# Reshaping a nanobody against a DUF2470 domain-containing protein

Target, a DUF2470 domain-containing protein from an Actinomycetota bacterium: MTTTMHPPLDEAGRLAVVQRHRDDIAQIFATLGATLIGVLSDESTLRRVDLHGVEFVAEFPIERGLGNILTAEVALDQLLGFDTFIHELSVECEESRIARMDALPL

Starting nanobody (VHH): EVQLVESGGGLVQTGDSLRLSCAASGSIFDAKYMAWFRQAPGKQRELVARVDSSGDTDYADFAKVRFTISRDTAKQTVYLQMSSLRPEDTAVYYCAVFLPVGKYWGQGTQVTVSS

The predicted pose of the binder on its target:
């Protein structure tokens, strides 16, 4: 009897999954009226070293409901199999400015 | 490590009310949101309601009139009061805590509304 063990994905592995699903990811953001800018670079000062997930950068229209970002994160989590987070660029702050600069297009 | 335990689900009739509870163990001091989601068979998990660290609440359109989220900070507990339940509210209801670096989920509690 053999037991199959799968190690957790590292950053490169998670990014490979993102690229494999890039069309589905784009559709999730498009369905919500959002503009996907990209994935936050692993060299960004905003990257959290203890986060085992992928951080997206996107713009959401102001008139969309307040739950859209959380709904998108949960849909992406379920699609990709790991935690995702969205930096929303519609909020004027230094963090949003840096996130836009550091986003890498899919 | 954060653990979430939901309770309060069950089988009820159209028009009934239910109160769901979710108790967190472990530190949630840094939580951005506590929230309720629901998922019906074959559907995407959808936001029902959230409360942020300031106590500000927000609701999905279907929930705005009939559901109320609240929290007891001392007990680290979030509640969902559901009123005027309809068959379309039938789903597994999940509690979630969104921290800056991760999301924690309960195991879910089934709510079934018969006609």

The target site comprises a helical surface (L66, G67, L70, T71, E73, V74, D77, Q78), a strand (T84, F85) and a loop (R48 to L51). Numbering is sequential along each chain and follows no antibody scheme. All structures and binding outcomes here are computed predictions, not laboratory measurements.

Each mutant is built from and compared with the reference, the best design so far.

## Mutant 1

Q: Binder K103, in CDR3, forms salt bridges with target E73 and D77, lies against E73 and F85, and hydrogen-bonds to the T84 backbone. If we introduce K103R, should we expect the binder to improve?

A: No, expect a steep decline. The mutant cannot be placed reliably on the target and is discarded. Arginine keeps the charge, so its larger, flat tip probably fits poorly where lysine's compact amine reaches several partners.

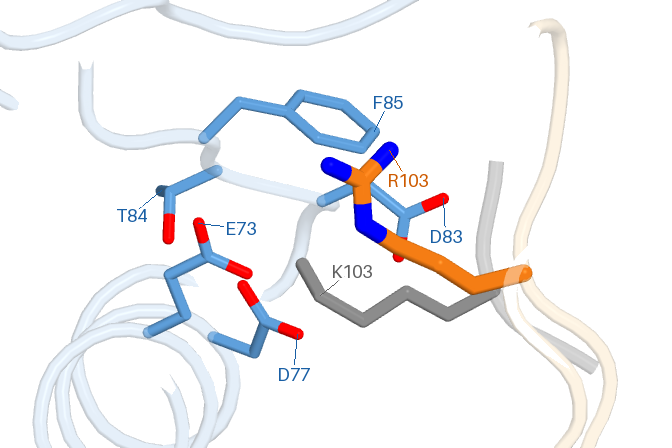
K103R overlaid on the reference pose near target E73, D77, T84 and F85, with the old side chain gray, the new one orange and target residues blue. The close-ups each come from a single predicted structure, whose polar contacts are dashed; some don't hold up in repeat predictions, and the text doesn't count them.

## Mutant 2

Q: Binder K32, in CDR1, has no persistent contact, while V101, in CDR3, grazes target R48, D50, L51 and F85. Is the K32R/V101T mutant a weaker or stronger partner?

A: Stronger, by prediction, and it becomes the reference. T101 settles against target D50, and binder L47 gains a backbone hydrogen bond to target T71. R32 lies near the like-charged target R48. Threonine may suit this charged loop, but the two substitutions cannot be credited separately.

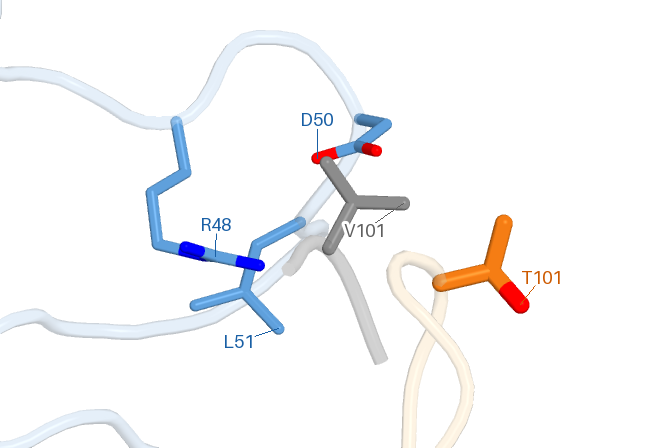
V101T beside target R48, D50 and L51.

## Mutant 3

Q: Binder Y33, in CDR1, rests on target L70. In CDR3, L99 has no lasting contact and G102 skims target D83. Is Y33N/L99Y/G102V affinity-enhancing, affinity-reducing or affinity-neutral?

A: Predicted to be affinity-enhancing, so all three are carried forward. N33 still meets target L70, Y99 and V102 brush target F85, and binder D58 gains hydrogen bonds to the target backbone at L66 and G67. Binder L47 loses its hydrogen bond. Replacing glycine might steady CDR3, though no substitution is isolated.

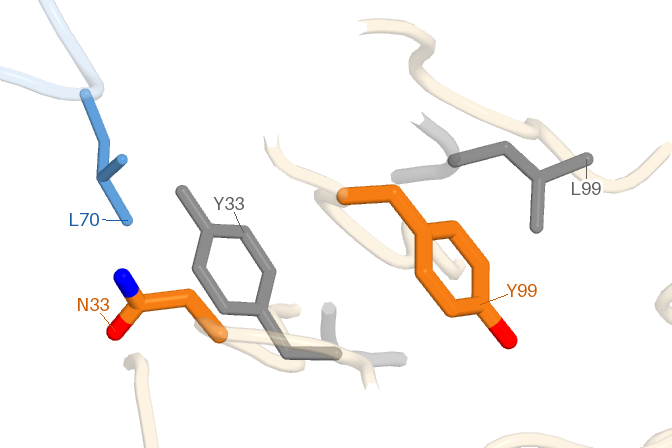
Y33N and L99Y with target L70.

## Mutant 4

Q: Binder R50, in CDR2, lies against target L66 and L70. Should we expect R50L to improve the binder?

A: Yes, improvement is expected, and R50L joins the reference. L50 contacts target L66, while binder N33 leaves target L70 and binder D58 loses its hydrogen bonds. Removing a charge from beside two leucines plausibly outweighs those losses.

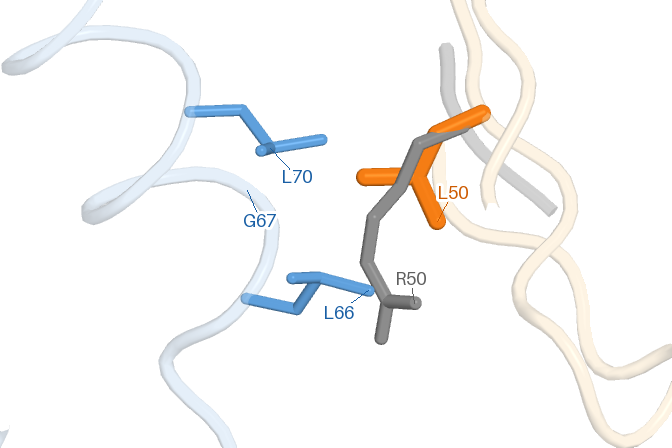
R50L beside target L66, G67 and L70.

## Mutant 5

Q: In binder CDR3, F98 covers target L70 and V74, and the P100 backbone hydrogen-bonds to target R48. Does F98I/P100I make a weaker or stronger partner?

A: Much weaker, the prediction says, so the reference stands. I98 keeps target L70 but loses V74, and I100 only grazes target R48 and F85, without the hydrogen bond. The loss of either the broad aromatic ring or proline's rigidity could be responsible.

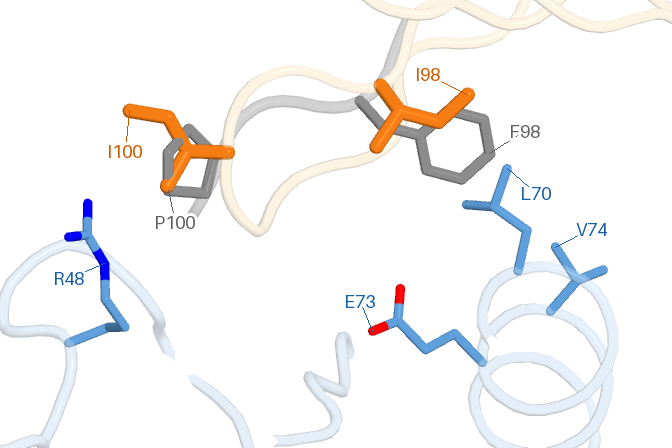
F98I and P100I with target R48, L70, E73 and V74.

## Mutant 6

Q: Binder P100 bonds through its backbone to target R48, and K103 engages target E73, D77, T84 and F85. Does P100Q/K103S enhance affinity, reduce it or leave it alone?

A: Predicted affinity falls sharply, and the pair is dropped. The pose shifts, with Q100 meeting target F85 and hydrogen-bonding to the I86 backbone, while S103 holds no stable contact. Serine is short and uncharged, so the lost salt bridges are a likely cause, though P100Q may contribute.

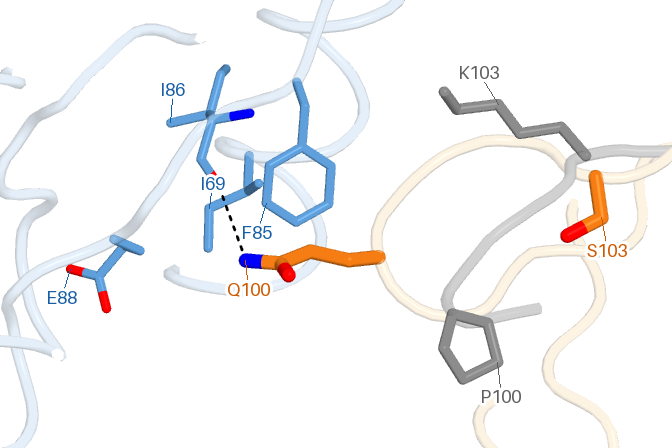
P100Q and K103S near target I69, F85, I86 and E88, with the old binder overlaid on the new pose.

## Mutant 7

Q: Binder L50 sits against target L66, and Y99 lightly touches target F85. If we introduce L50M and Y99A, should we expect improvement?

A: No, expect no meaningful change, and the reference stays. M50 spreads over target L66, G67 and L70, A99 still brushes target F85, and binder D58 regains its hydrogen bonds. Binder R45 loses target V74, however. Methionine seems an acceptable hydrophobic alternative, and the ring at 99 looks dispensable, unless opposing effects cancel.

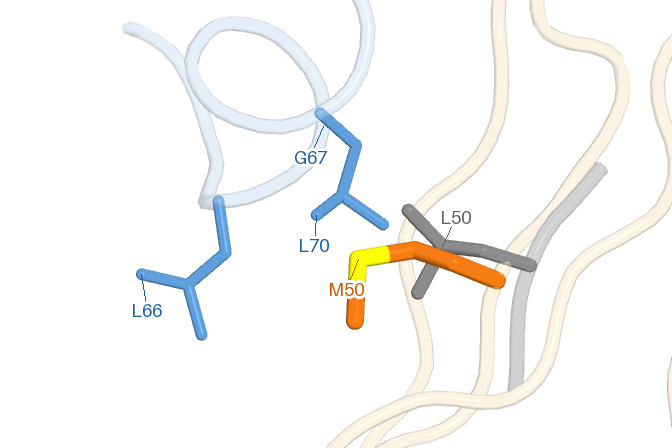
L50M beside target L66, G67 and L70.

## Mutant 8

Q: Binder V102 makes only glancing contact with target F85. Is the V102T mutant a weaker or stronger partner?

A: Apparently neither, as modelled, so V102 is retained. T102 skims target D83 and F85. The two side chains have similar shapes, and an added hydroxyl probably matters little at the rim of the interface.

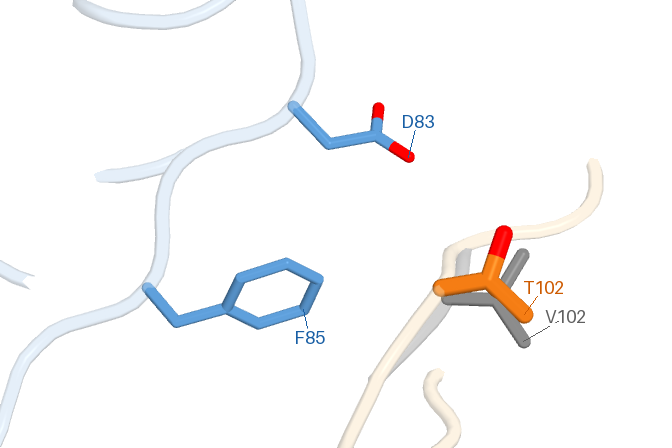
V102T beside target D83 and F85.

## Mutant 9

Q: In the current reference, binder N33 contacts target L66 and Y99 grazes target F85. How would you categorise N33I/Y99P: affinity-enhancing, affinity-reducing or affinity-neutral?

A: Affinity-reducing in the prediction, and neither is kept. I33 reaches target L66 and L70, but P99 has no consistent contact. Binder F37 loses target L70, and binder F98 loses target V74. Proline may bend CDR3 and displace its neighbour, although N33I cannot be excluded.

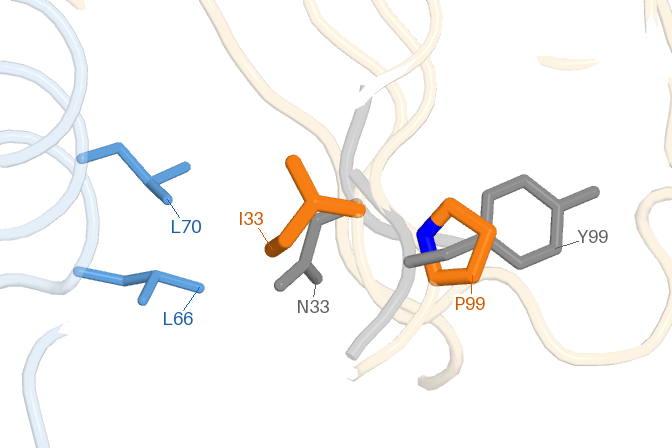
N33I and Y99P with target L66 and L70.

## Mutant 10

Q: Binder T101 nestles against R48 and L51 of the target loop. If we restore valine with T101V, should we expect improvement?

A: No, expect a large decline, so T101 stays. V101 lies against target F85 in a shifted pose. Binder R45 and F98 lose target V74, and K103 no longer rests against target E73. In this sequence context, threonine's polarity may help keep CDR3 beside the charged loop.

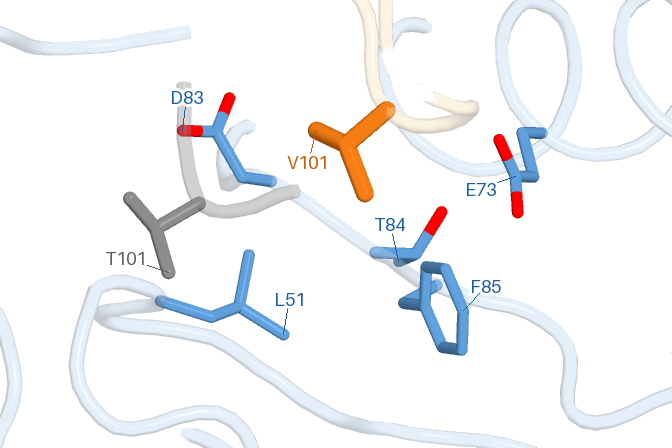
T101V near target L51, E73, D83, T84 and F85, with the old binder overlaid on the new pose.

## Mutant 11

Q: The ring of binder F98 spans target L70 and V74. Is the F98S mutant a weaker or stronger partner?

A: Far weaker, by prediction, and it is set aside. No dependable bound arrangement emerges. A small, polar serine presumably cannot cover this hydrophobic patch, and here the effect belongs to position 98 alone.

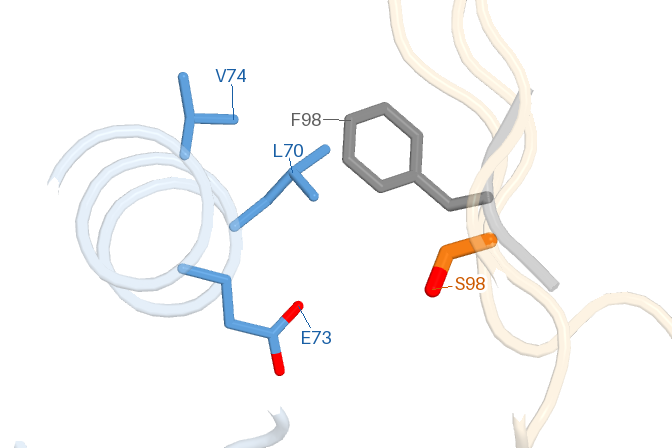
F98S with target L70, E73 and V74.

## Mutant 12

Q: Binder Y99 brushes target F85, and T101 contacts target R48 and L51. Is Y99T/T101V affinity-enhancing, affinity-reducing or affinity-neutral?

A: Computed to be affinity-neutral, leaving the reference unchanged. T99 still grazes target F85, and this time V101 stays on target R48, D50 and L51. The backbone of binder K103 gains a hydrogen bond to target D83. Compared with mutant 10, Y99T offsets the cost of valine, perhaps by changing the shape of CDR3. The hydroxyl at 101 is therefore not always required.

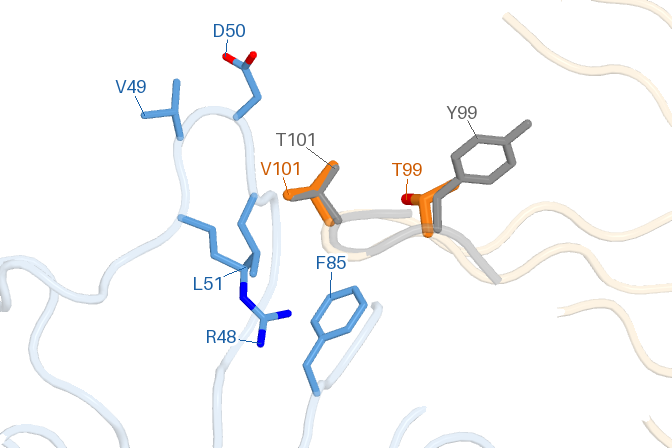
T101V and Y99T with target R48, V49, D50, L51 and F85.

## Mutant 13

Q: Binder D52, in CDR2, just reaches target L66, as Y99 does target F85. If we introduce D52L and Y99F, should the binder improve?

A: No, expect a marked decline, and both are rejected. L52 presses against target L66, but F99 has no persistent contact and binder F98 loses target V74. These modest contact changes do not explain so large a drop.

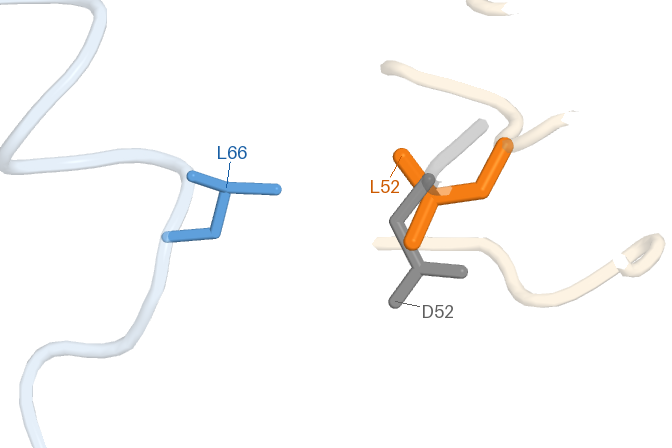
D52L beside target L66.

## Mutant 14

Q: Binder P100 and T101 hold the target loop at R48 and L51, while K103 engages target E73, D77, T84 and F85. Is P100Y/T101L/K103Y a weaker or stronger partner?

A: It is predicted to be much weaker, and the reference holds. Its placement is too uncertain to assign contacts. Three bulkier side chains may crowd the site, and tyrosine cannot replace lysine's salt bridges, but their separate effects are unknown.

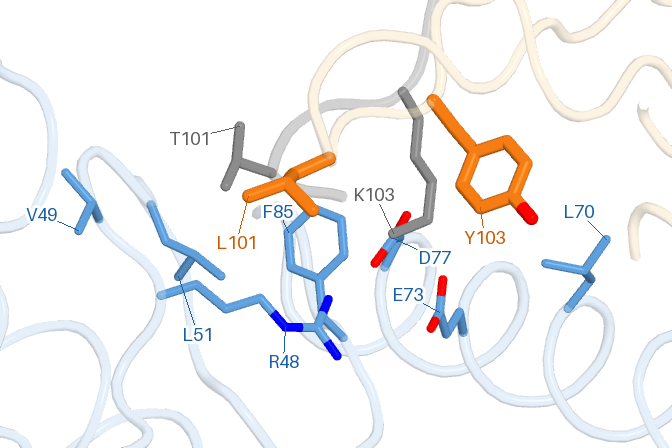
K103Y and T101L overlaid on the reference pose near target R48, L51, E73, D77 and F85.

## Mutant 15

Q: Binder N33 and L50 both lean on target L66, and V102 skims target F85. Is N33L/L50D/V102S enhancing, reducing or neutral for affinity?

A: Strongly affinity-reducing, as computed, so none is adopted. L33 covers target L66 and L70, D50 scarcely reaches target G67 and L70, and S102 still skims target F85. Binder R32 gains a salt bridge to target E73, while F98 loses target V74. A carboxylate beside the hydrophobic patch is the likeliest cause, consistent with mutant 4, though it is not isolated.

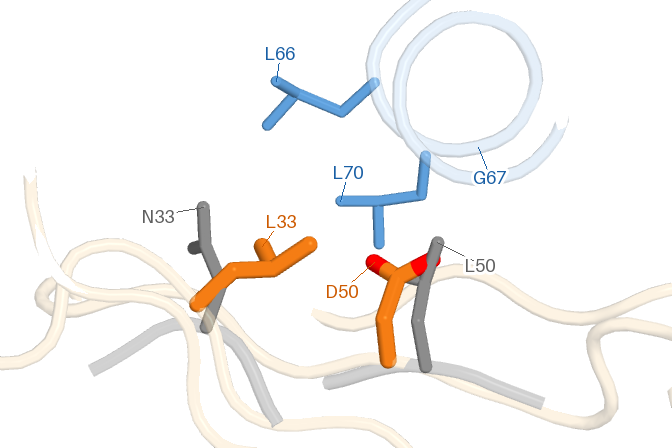
L50D and N33L beside target L66, G67 and L70.

## Mutant 16

Q: Binder N33 touches target L66, and F98 lies across target L70 and V74. If we introduce N33I and F98R, should we expect improvement?

A: No, expect a severe decline, and the reference remains. In a shifted pose, I33 meets target L66 and L70. R98 contacts target L70 and F85, forms a salt bridge with E73 and hydrogen-bonds to the I86 backbone. These polar gains apparently cannot make up for position 98 leaving target V74 and T101 leaving target L51, although N33I may share the blame.

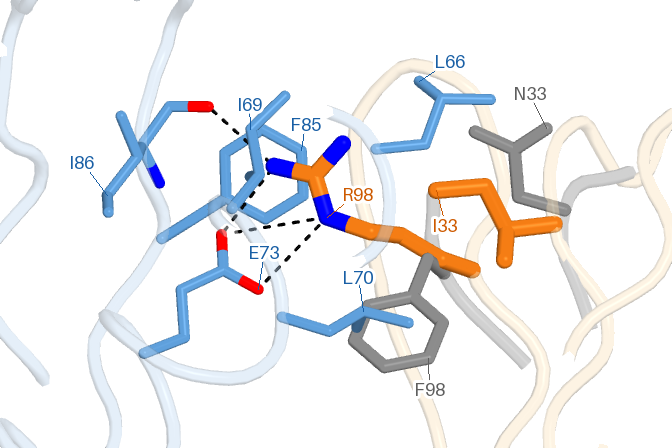
F98R and N33I near target L66, L70, E73, F85 and I86, with the old binder overlaid on the new pose.

## What this target wants from a binder

The best design overall is mutant 4: EVQLVESGGGLVQTGDSLRLSCAASGSIFDARNMAWFRQAPGKQRELVALVDSSGDTDYADFAKVRFTISRDTAKQTVYLQMSSLRPEDTAVYYCAVFYPTVKYWGQGTQVTVSS

It carries K32R, Y33N, R50L, L99Y, V101T and G102V. It is predicted to be a far better binder than the starting nanobody, with moderate confidence in the modelled interface.

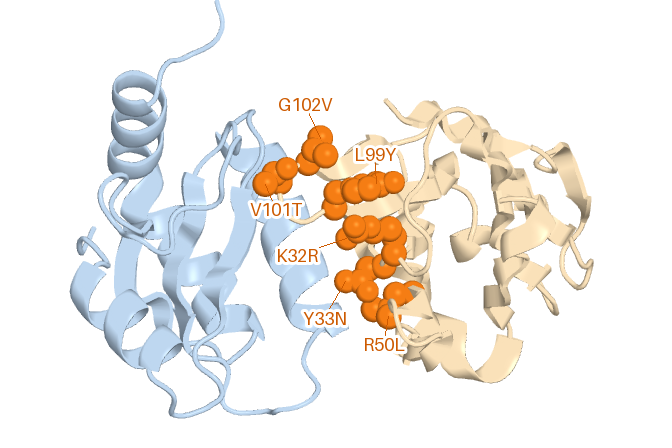
The final complex, with the target pale blue, the binder pale orange and side chains that differ from the start as orange spheres.

The predictions favor a hydrophobic cover over target L66, G67, L70 and V74. On the binder, this calls for aromatic F98 and a nonpolar leucine, or probably methionine, at 50, supported by N33 and framework residues F37, R45, L47 and W105. They also favor lysine at binder position 103, pairing with target E73 and D77, and P100 and T101 against the target loop. Valine matches threonine at 101 only in the mutant that also carries Y99T.

Binder positions 99 and 102 appear more tolerant. The predictions argue against charge at 50, small or charged residues at 98, and even arginine at 103. Replacements of N33, P100 or D52, along with Y99P and Y99F, also fare poorly, but appear only in combinations. New contacts offer little predicted benefit when they come at the expense of those made by F98 and K103.